Shaping a Nanobody Against an Anti-Sigma Factor Antagonist

One glutamine stands out on the target, an anti-sigma factor antagonist from Nonomuraea. It sits in a helix, beside an alanine, where the binding loops of our starting nanobody converge. Nothing here has been measured at the bench: all structures and effects on binding are computed.

Target sequence: MSPLILSCRELPGGVLITVAGELDSSNSDKLQTYAERYCRLGADMVLDLHGLTFLDSRGLHVLLRLQAAVRAQGGVLRLADVQELPARVLEITGVRQALVIEPDVRQAIAAMRERRPDDARLPGGR

Starting nanobody: EVQLVESGGGLVQAGGSLRLFCAASGFTVSSRLMAWLRQAPGKRREWVAYIVGLGFTEYADSVRDRFTISRDNAKNTVSLQMNSLKPEDTAIYFCAALRSGGGGYWERASAYAHWGQGTQVTVSS

Predicted complex (target, then binder):
Amino acid sequence: MSPLILSCRELPGGVLITVAGELDSSNSDKLQTYAERYCRLGADMVLDLHGLTFLDSRGLHVLLRLQAAVRAQGGVLRLADVQELPARVLEITGVRQALVIEPDVRQAIAAMRERRPDDARLPGGR
Amino acid sequence: EVQLVESGGGLVQAGGSLRLFCAASGFTVSSRLMAWLRQAPGKRREWVAYIVGLGFTEYADSVRDRFTISRDNAKNTVSLQMNSLKPEDTAIYFCAALRSGGGGYWERASAYAHWGQGTQVTVSS
């Protein structure tokens, strides 16, 4: 079982949080507590998940709670670089449909920049 | 053919309750993010609530604690229980299914592919 490793980097208008290892019931509160420190008015959040190799049902609840927290502050939560096994969990549980998922961090940051100057523009919809 | 048909709208006094129903055909309601949206006179369509996946729900701040979205998989229906209704809740209410590629943008009307014709809810003072 890989330990959960978290780090962050400030962005214009938000934060990038890198999540590596396995996200499960033993450490899901750690992610929530860590990320909530960076929820602030109007700020977006990008989760870089390229290093996330495992995701269980408690990890799903944390992702949805983080989305709710970021939305309550007026921001958007984006997940980037979701790997095959976590992506399959998101898909079969239906949770993917409630989340904003981008192919990689670069595209997630680009989407964040588009929202800041004019949030009427959405991917695929405007 | 995908169809969504809303029912249960009507006239109610402020403080009252209504229950809306959305009957779906052509797909299984549990397979899609399903939502209620509403359009008040002269305003843009706004998101009210969603239900997705294993029963995860979320609500617009204006209706939180007064409205409850639910799903009956056996009847392939979605419903909206609306309590403590206010004149500001007066609108045409639409049931909608999230489009492919609409993920995470459930607050935007453009994220939805299939819509019912809507049901009118009128709340008198």
């Amino acid at each position: 079982m890989s330990p959960l490793i978290l780090s962050c980097r400030e962005l214009p208008g938000g934060v990038l949080i890198t999540v590596a290892g396995e996200l499960d019931s033993s450490n899901s509160d750690k992610l929530q507590t860590y990320a909530e420190r960076y929820c602030r008015l109007g700020a977006d959040m990008v989760l870089d998940l390229h290093g996330l190799t495992f995701l269980d049902s408690r990890g799903l609840h944390v992702l949805l709670r983080l989305q709710a927290a970021v939305r309550a502050q007026g921001g958007v939560l984006r997940l980037a670089d979701v790997q095959e096994l976590p992506a399959r969990v998101l898909e079969i549980t239906g949770v993917r449909q409630a989340l904003v998922i981008e192919p990689d961090v670069r595209q997630a940051i680009a989407a964040m920049r588009e929202r800041r100057p004019d949030d009427a523009r959405l991917p695929g919809g405007r | 053919e995908v169809q969504l048909v809303e029912s249960g709208g009507g006239l109610v006094q402020a403080g009252g309750s209504l229950r809306l129903f959305c009957a779906a055909s052509g797909f299984t309601v549990s397979s899609r993010l399903m939502a209620w949206l509403r359009q008040a006179p002269g305003k843009r369509r706004e998101w009210v609530a969603y239900i997705v996946g294993l029963g995860f729900t979320e609500y617009a701040d204006s209706v939180r604690d007064r409205f409850t979205i639910s799903r009956d998989n056996a009847k392939n229906t979605v419903s909206l229980q609306m309590n403590s209704l206010k004149p500001e809740d007066t609108a045409i209410y639409f049931c909608a299914a999230l489009r492919s590629g609409g993920g995470g943008y459930w607050e935007r009307a453009s994220a939805y592919a299939h819509w019912g014709q809507g049901t009118q809810v009128t709340v008198s003072s």

Numbering runs sequentially along each chain, with no antibody scheme applied. That glutamine is Gln97, and it hydrogen-bonds to the binder's backbone in the CDR1 and CDR3 loops. Binder Phe56, in CDR2, rests against target His61, Leu64 and Val95, while binder Glu107 pairs with target Arg71. This design is the current lead until a mutant displaces it.

1. What is your verdict on Y105W: tighter, looser or the same predicted binding? Tighter. In CDR3, the binder's tyrosine lies against target Val100 and Leu122. Tryptophan keeps Val100 and trades Leu122 for Val76. Both valines belong to strands of the target, and the broader ring probably covers their nonpolar surface better. This mutant becomes the current lead.

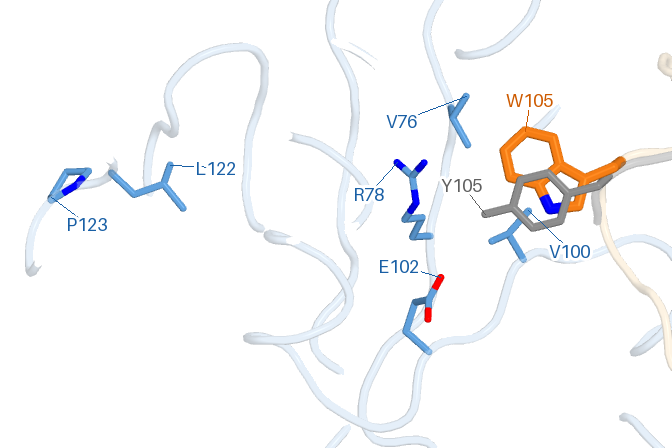
Y105W near target Val76, Val100 and Leu122, with the old side chain gray, the new one orange and target residues blue. Each close-up shows one of several predicted models, with close polar atoms joined by dashes; the discussion ignores those that don't recur across predictions.

2. Where does G104A land relative to the current lead? Far below it in predicted binding. The backbone of binder Gly104, in CDR3, hydrogen-bonds to target Arg71 and to the backbones of Gln97 and Leu99. With alanine, the nanobody cannot be placed reliably on the target. Main chains this close together may leave no room for even a methyl group.

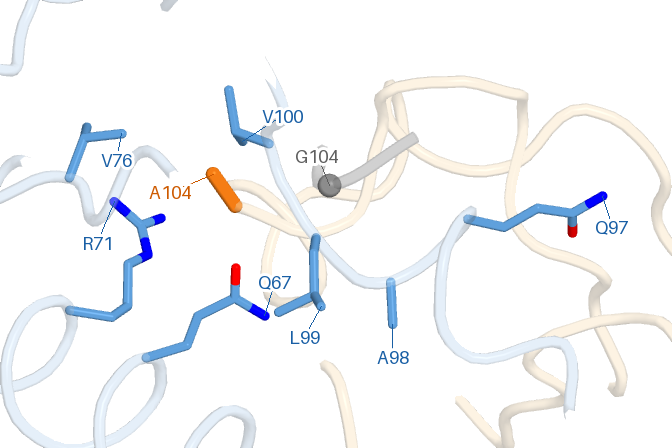
G104A among target Arg71, Gln97, Ala98 and Leu99.

3. Would L98N hurt the binder's grip? Yes, it is predicted to weaken binding. Binder Leu98, in CDR3, leans on target Gln97. Asparagine makes a hydrogen bond to that residue instead, and the nanobody shifts position. A polar group must give up water to make such a bond, so the gain may not cover the lost packing.

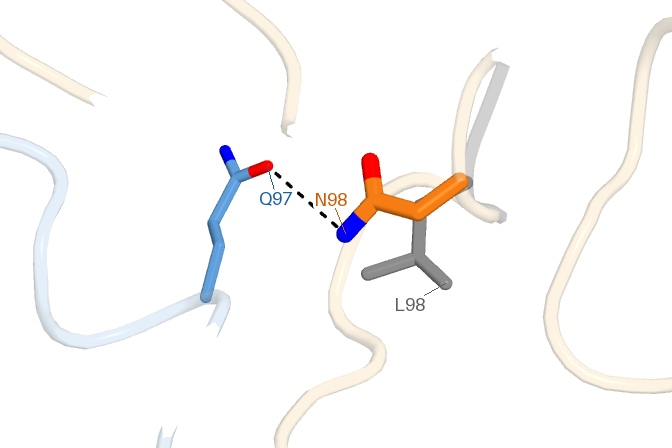
L98N beside target Gln97.

4. Tighter, looser or unchanged with V52N? Much looser, the prediction says. Binder Val52, in CDR2, only grazes target Gly94, Gln97 and Ala98, yet the asparagine mutant has no dependable bound arrangement. Such light contacts hardly explain so large a loss, though a polar amide may sit badly in this spot.

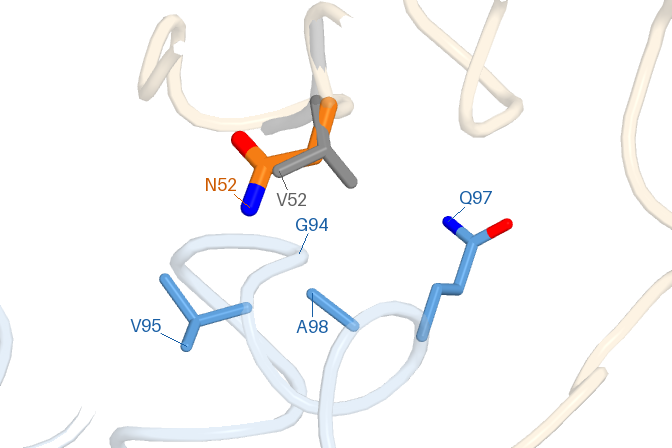
V52N laid onto the earlier design's pose, near target Gly94, Gln97 and Ala98.

5. Does W106Y land above, below or level with the current lead? Above it in computed binding. The binder's CDR3 tryptophan touches target Gln67, Arg71 and Ala98, and hydrogen-bonds to the Ala98 backbone. Tyrosine retains only the packing against Gln67 and Ala98. The contacts alone do not explain the gain, but perhaps the smaller ring fits more easily. The swap joins Y105W in the current lead.

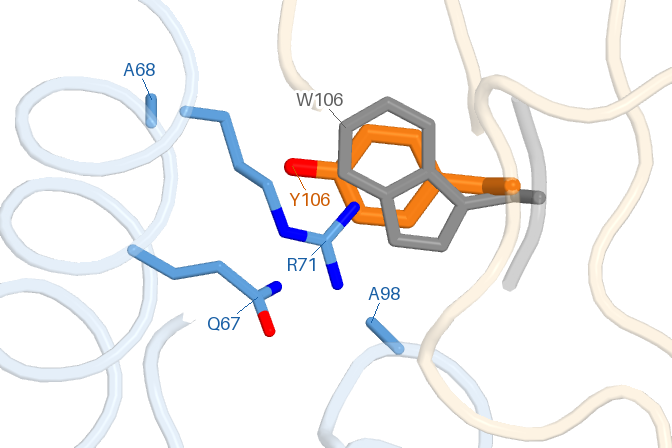
W106Y with target Gln67, Ala68, Arg71 and Ala98.

6. With Tyr106 now in the binder, would G104A hurt its hold? Yes, binding is expected to weaken severely. Glycine still makes its backbone bonds to target Arg71, Gln97 and Leu99, and alanine again leaves the docking uncertain. A smaller ring nearby apparently makes position 104 no more tolerant.

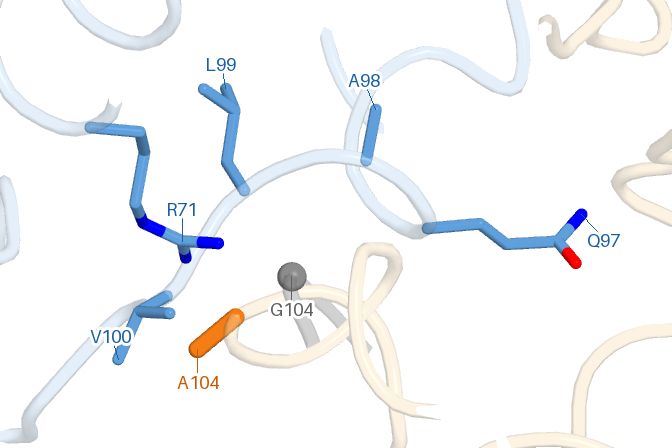
G104A superimposed on the earlier design's pose, with target Arg71, Gln97 and Leu99.

7. How would you call G102E: tighter, looser or the same? Tighter, as modelled. Neither glycine nor glutamate at this CDR3 position keeps a lasting contact with the target. Elsewhere, binder Val52 settles against target Gln97, while binder Glu58 and Leu98 lose touch with target Ala68 and Gln97, respectively. Glutamate might restrain the loop or suit the target's nearby arginines, but no direct contact accounts for the result. The swap is carried forward.

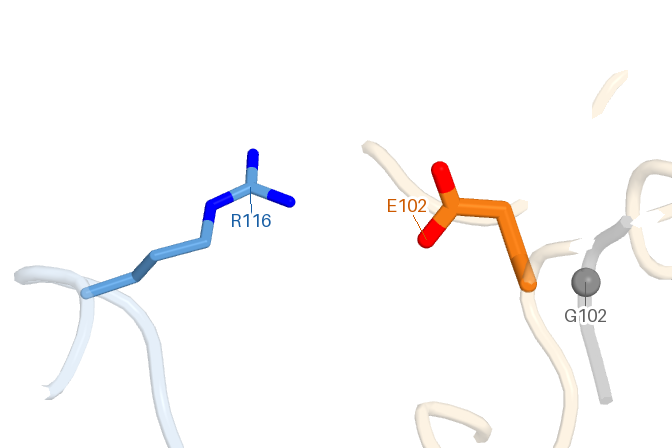
G102E near target Arg116.

8. On this new background, where does G104A place? Far beneath the current lead in predicted affinity. The nanobody moves, and alanine merely brushes target Gln97, without glycine's backbone bonds to Arg71, Gln97 and Leu99. This suggests that the added methyl keeps the loop from seating.

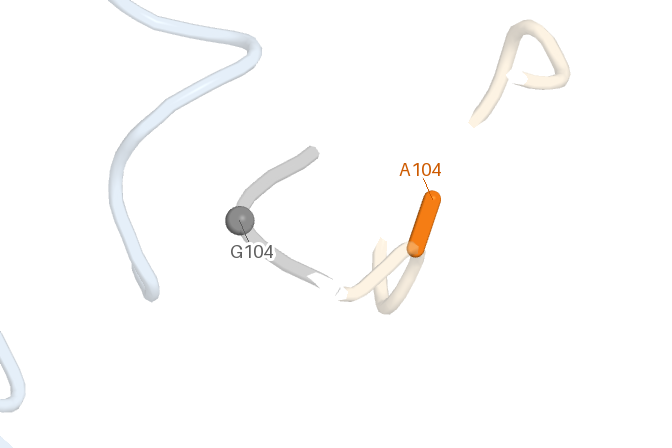
G104A, with the old binder laid onto the mutant's pose.

9. Would the reverse swap W105Y cost the binder any grip? Yes, computed binding weakens. Binder Trp105 now reaches target Val76, Val100 and Asp119, whereas tyrosine reaches only Val100. Binder Tyr106 also loses a hydrogen bond to target Gln67. The larger ring again appears to span this surface better, and tryptophan stays.

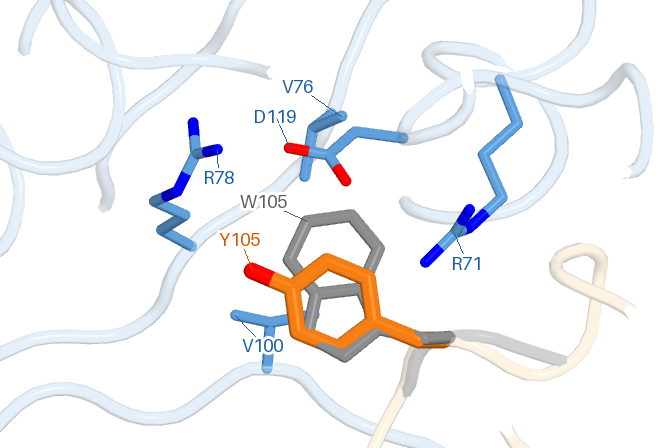
W105Y with target Val76, Val100 and Asp119.

10. What about G104S: tighter, looser or no different? Predicted binding is far looser. Serine offers a hydroxyl, but where glycine bonds through its backbone to target Arg71, Gln97 and Leu99, this mutant yields no trustworthy complex. Polarity does not seem to make up for the space or backbone freedom that glycine provides.

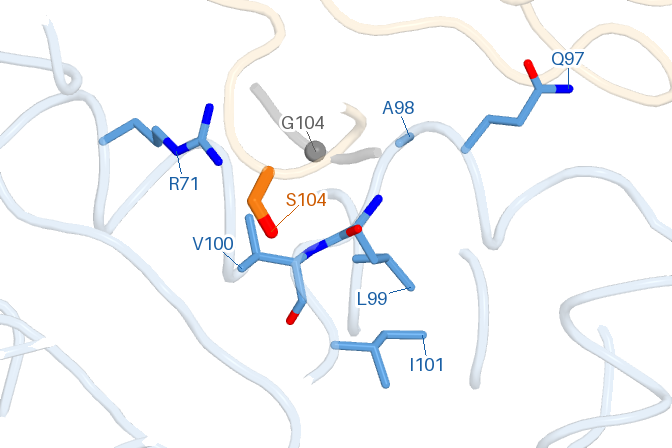
G104S laid onto the earlier design's pose, among target Arg71, Gln97 and Leu99.

11. Where would you put L33S against the current lead? The prediction puts it far below. Binder Leu33, in CDR1, nestles against target Gln97 and Ala98 while its backbone hydrogen-bonds to Gln97. With serine, no convincing binding mode emerges. Serine has the same backbone atoms to offer, so the likely loss is leucine's nonpolar bulk.

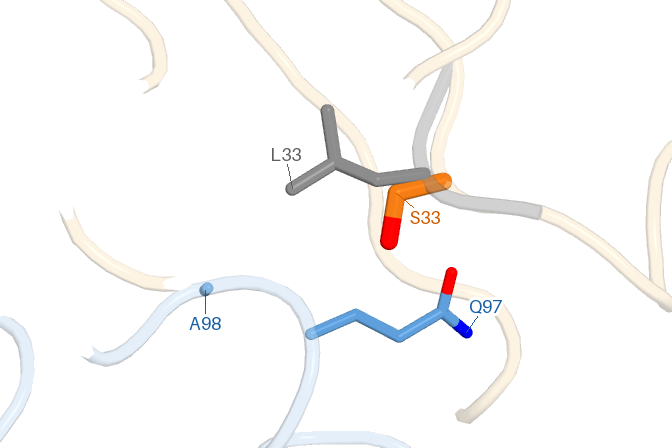
L33S overlaid on the earlier design's pose, beside target Gln97 and Ala98.

12. Would V52T loosen the binder's hold? Yes, modelled binding is weaker. Valine rests on target Gln97, whereas threonine lies against target Gly94 and hydrogen-bonds to the backbone of Thr93. Binder Leu54, Phe56 and Leu98 also gain contacts with target Ile92, Thr93 and Gln97, respectively, so added contacts need not mean a better design. Both polar replacements at position 52 fare worse, suggesting a preference for a nonpolar side chain.

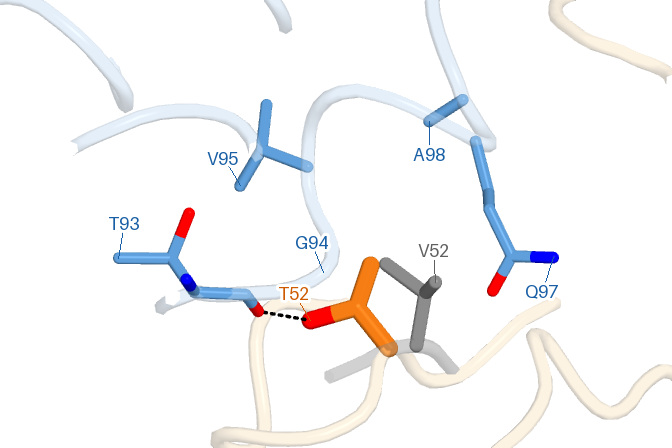
V52T with target Thr93, Gly94 and Gln97.

13. Your verdict on E107D: tighter, looser or the same? Tighter, by prediction. Both acids at this CDR3 position lie against target Arg71 and form a salt bridge with it. Meanwhile, binder Tyr106 loses its hydrogen bond to target Gln67, and binder Arg108 its salt bridge to target Asp119. The contacts leave the gain unexplained, although the shorter aspartate may sacrifice less freedom in pairing with the arginine. This mutant is now the current lead.

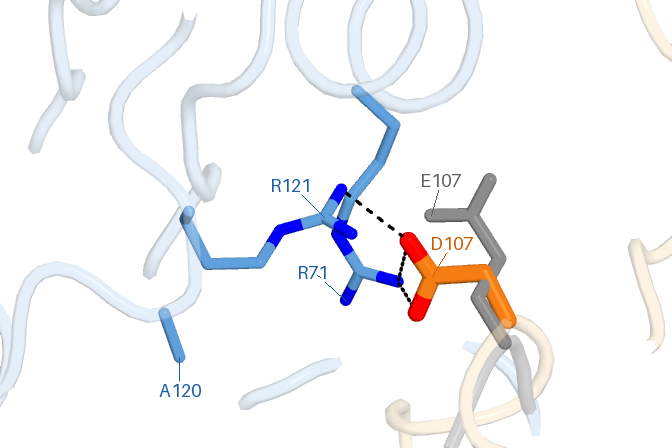
E107D with target Arg71, Ala120 and Arg121.

14. Where does G104Y stand relative to the current lead? Far below it in expected binding. Glycine's backbone bonds to target Arg71, Gln97 and Leu99 give way to a complex too uncertain to interpret. Aromatic rings suit the next two binder positions, but here a ring probably has nowhere to go.

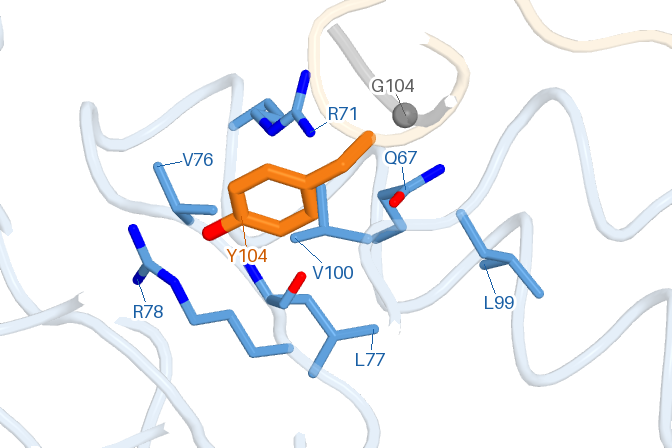
G104Y laid onto the earlier design's pose, near target Arg71, Val76 and Leu99.

15. With Asp107 in the binder, would G104A harm its grip? Yes, predicted binding falls sharply. The nanobody shifts, and the backbone bonds to target Arg71, Gln97 and Leu99 are replaced by glancing contact with Arg71 and Gln97. Binder Leu33 also loses its packing against Gln97, so the disturbance reaches beyond CDR3.

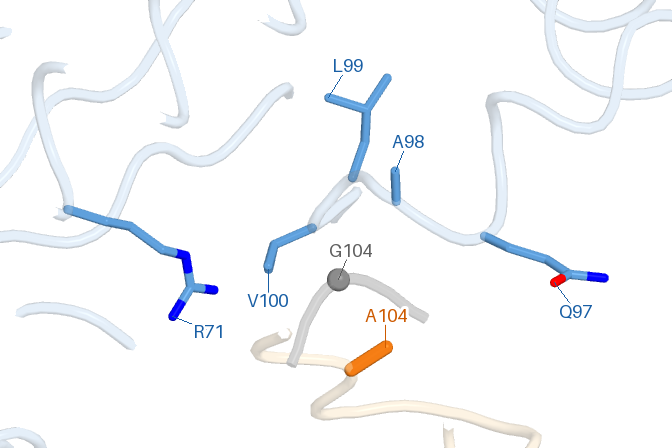
G104A beside target Arg71, Gln97 and Leu99.

16. Is binding tighter, looser or unchanged with Y50M? Much looser, as computed. Binder Tyr50, in CDR2, presses against target Ala98, which methionine scarcely reaches. Binder Tyr106 picks up contact with Ala98, but binder Arg108 comes close to target Arg71, another positive charge. A flexible chain may be a poor substitute for the flat ring, and repulsion could add to the cost.

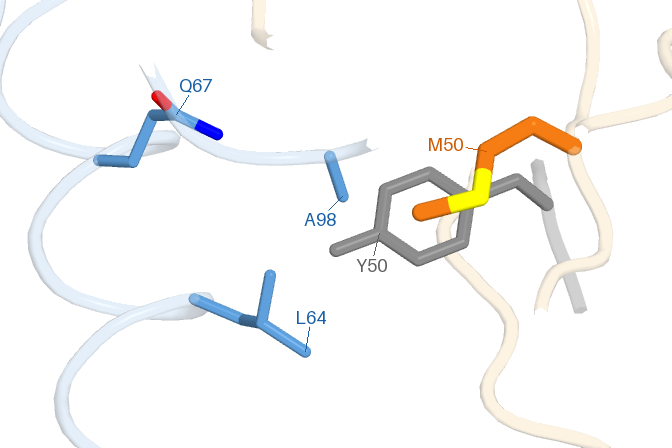
Y50M with target Leu64, Gln67 and Ala98.

The best design is the mutant from step 13, carrying G102E, Y105W, W106Y and E107D, all in CDR3. It is predicted to bind far better than the starting nanobody, and its interface is modelled with confidence.

Final sequence: EVQLVESGGGLVQAGGSLRLFCAASGFTVSSRLMAWLRQAPGKRREWVAYIVGLGFTEYADSVRDRFTISRDNAKNTVSLQMNSLKPEDTAIYFCAALRSGEGGWYDRASAYAHWGQGTQVTVSS

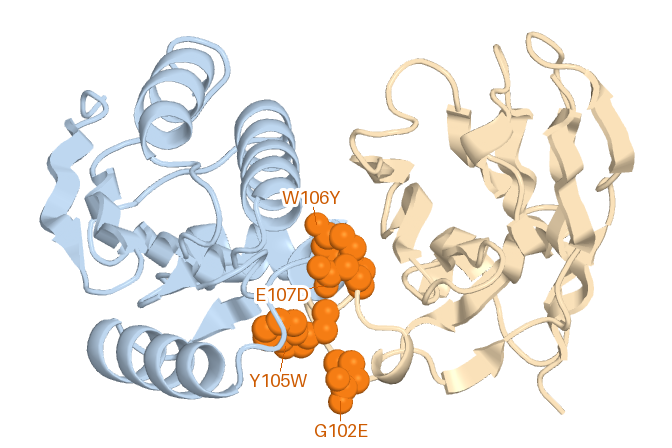
The whole final complex, with the target pale blue, the binder pale orange and side chains that differ from the start as orange spheres.

So what does this target want from a binder? Above all, the predictions favor glycine at binder position 104, whose backbone bonds to target Arg71, Gln97 and Leu99. Further along the loop, they favor tryptophan at 105 across target Val76 and Val100, tyrosine at 106 against target Gln67 and Arg71, and aspartate at 107 to pair with that arginine. Glutamate at 102 and leucine at 98 are also preferred, though neither has a steady target contact in the final complex.

Around target Gln97 and Ala98, the predictions favor nonpolar or aromatic packing from binder Leu33, Tyr50 and Val52. Binder Leu54 meets target Thr93, binder Phe56 covers target Leu60, His61, Leu64 and Val95, and binder Glu58 and Arg64 lie against target Arg65, but no swap tests these positions. The changes to avoid, on this computed evidence, are adding a side chain at binder position 104, putting small polar residues at 33, 52 or 98, and trading the ring at 50 for a flexible chain.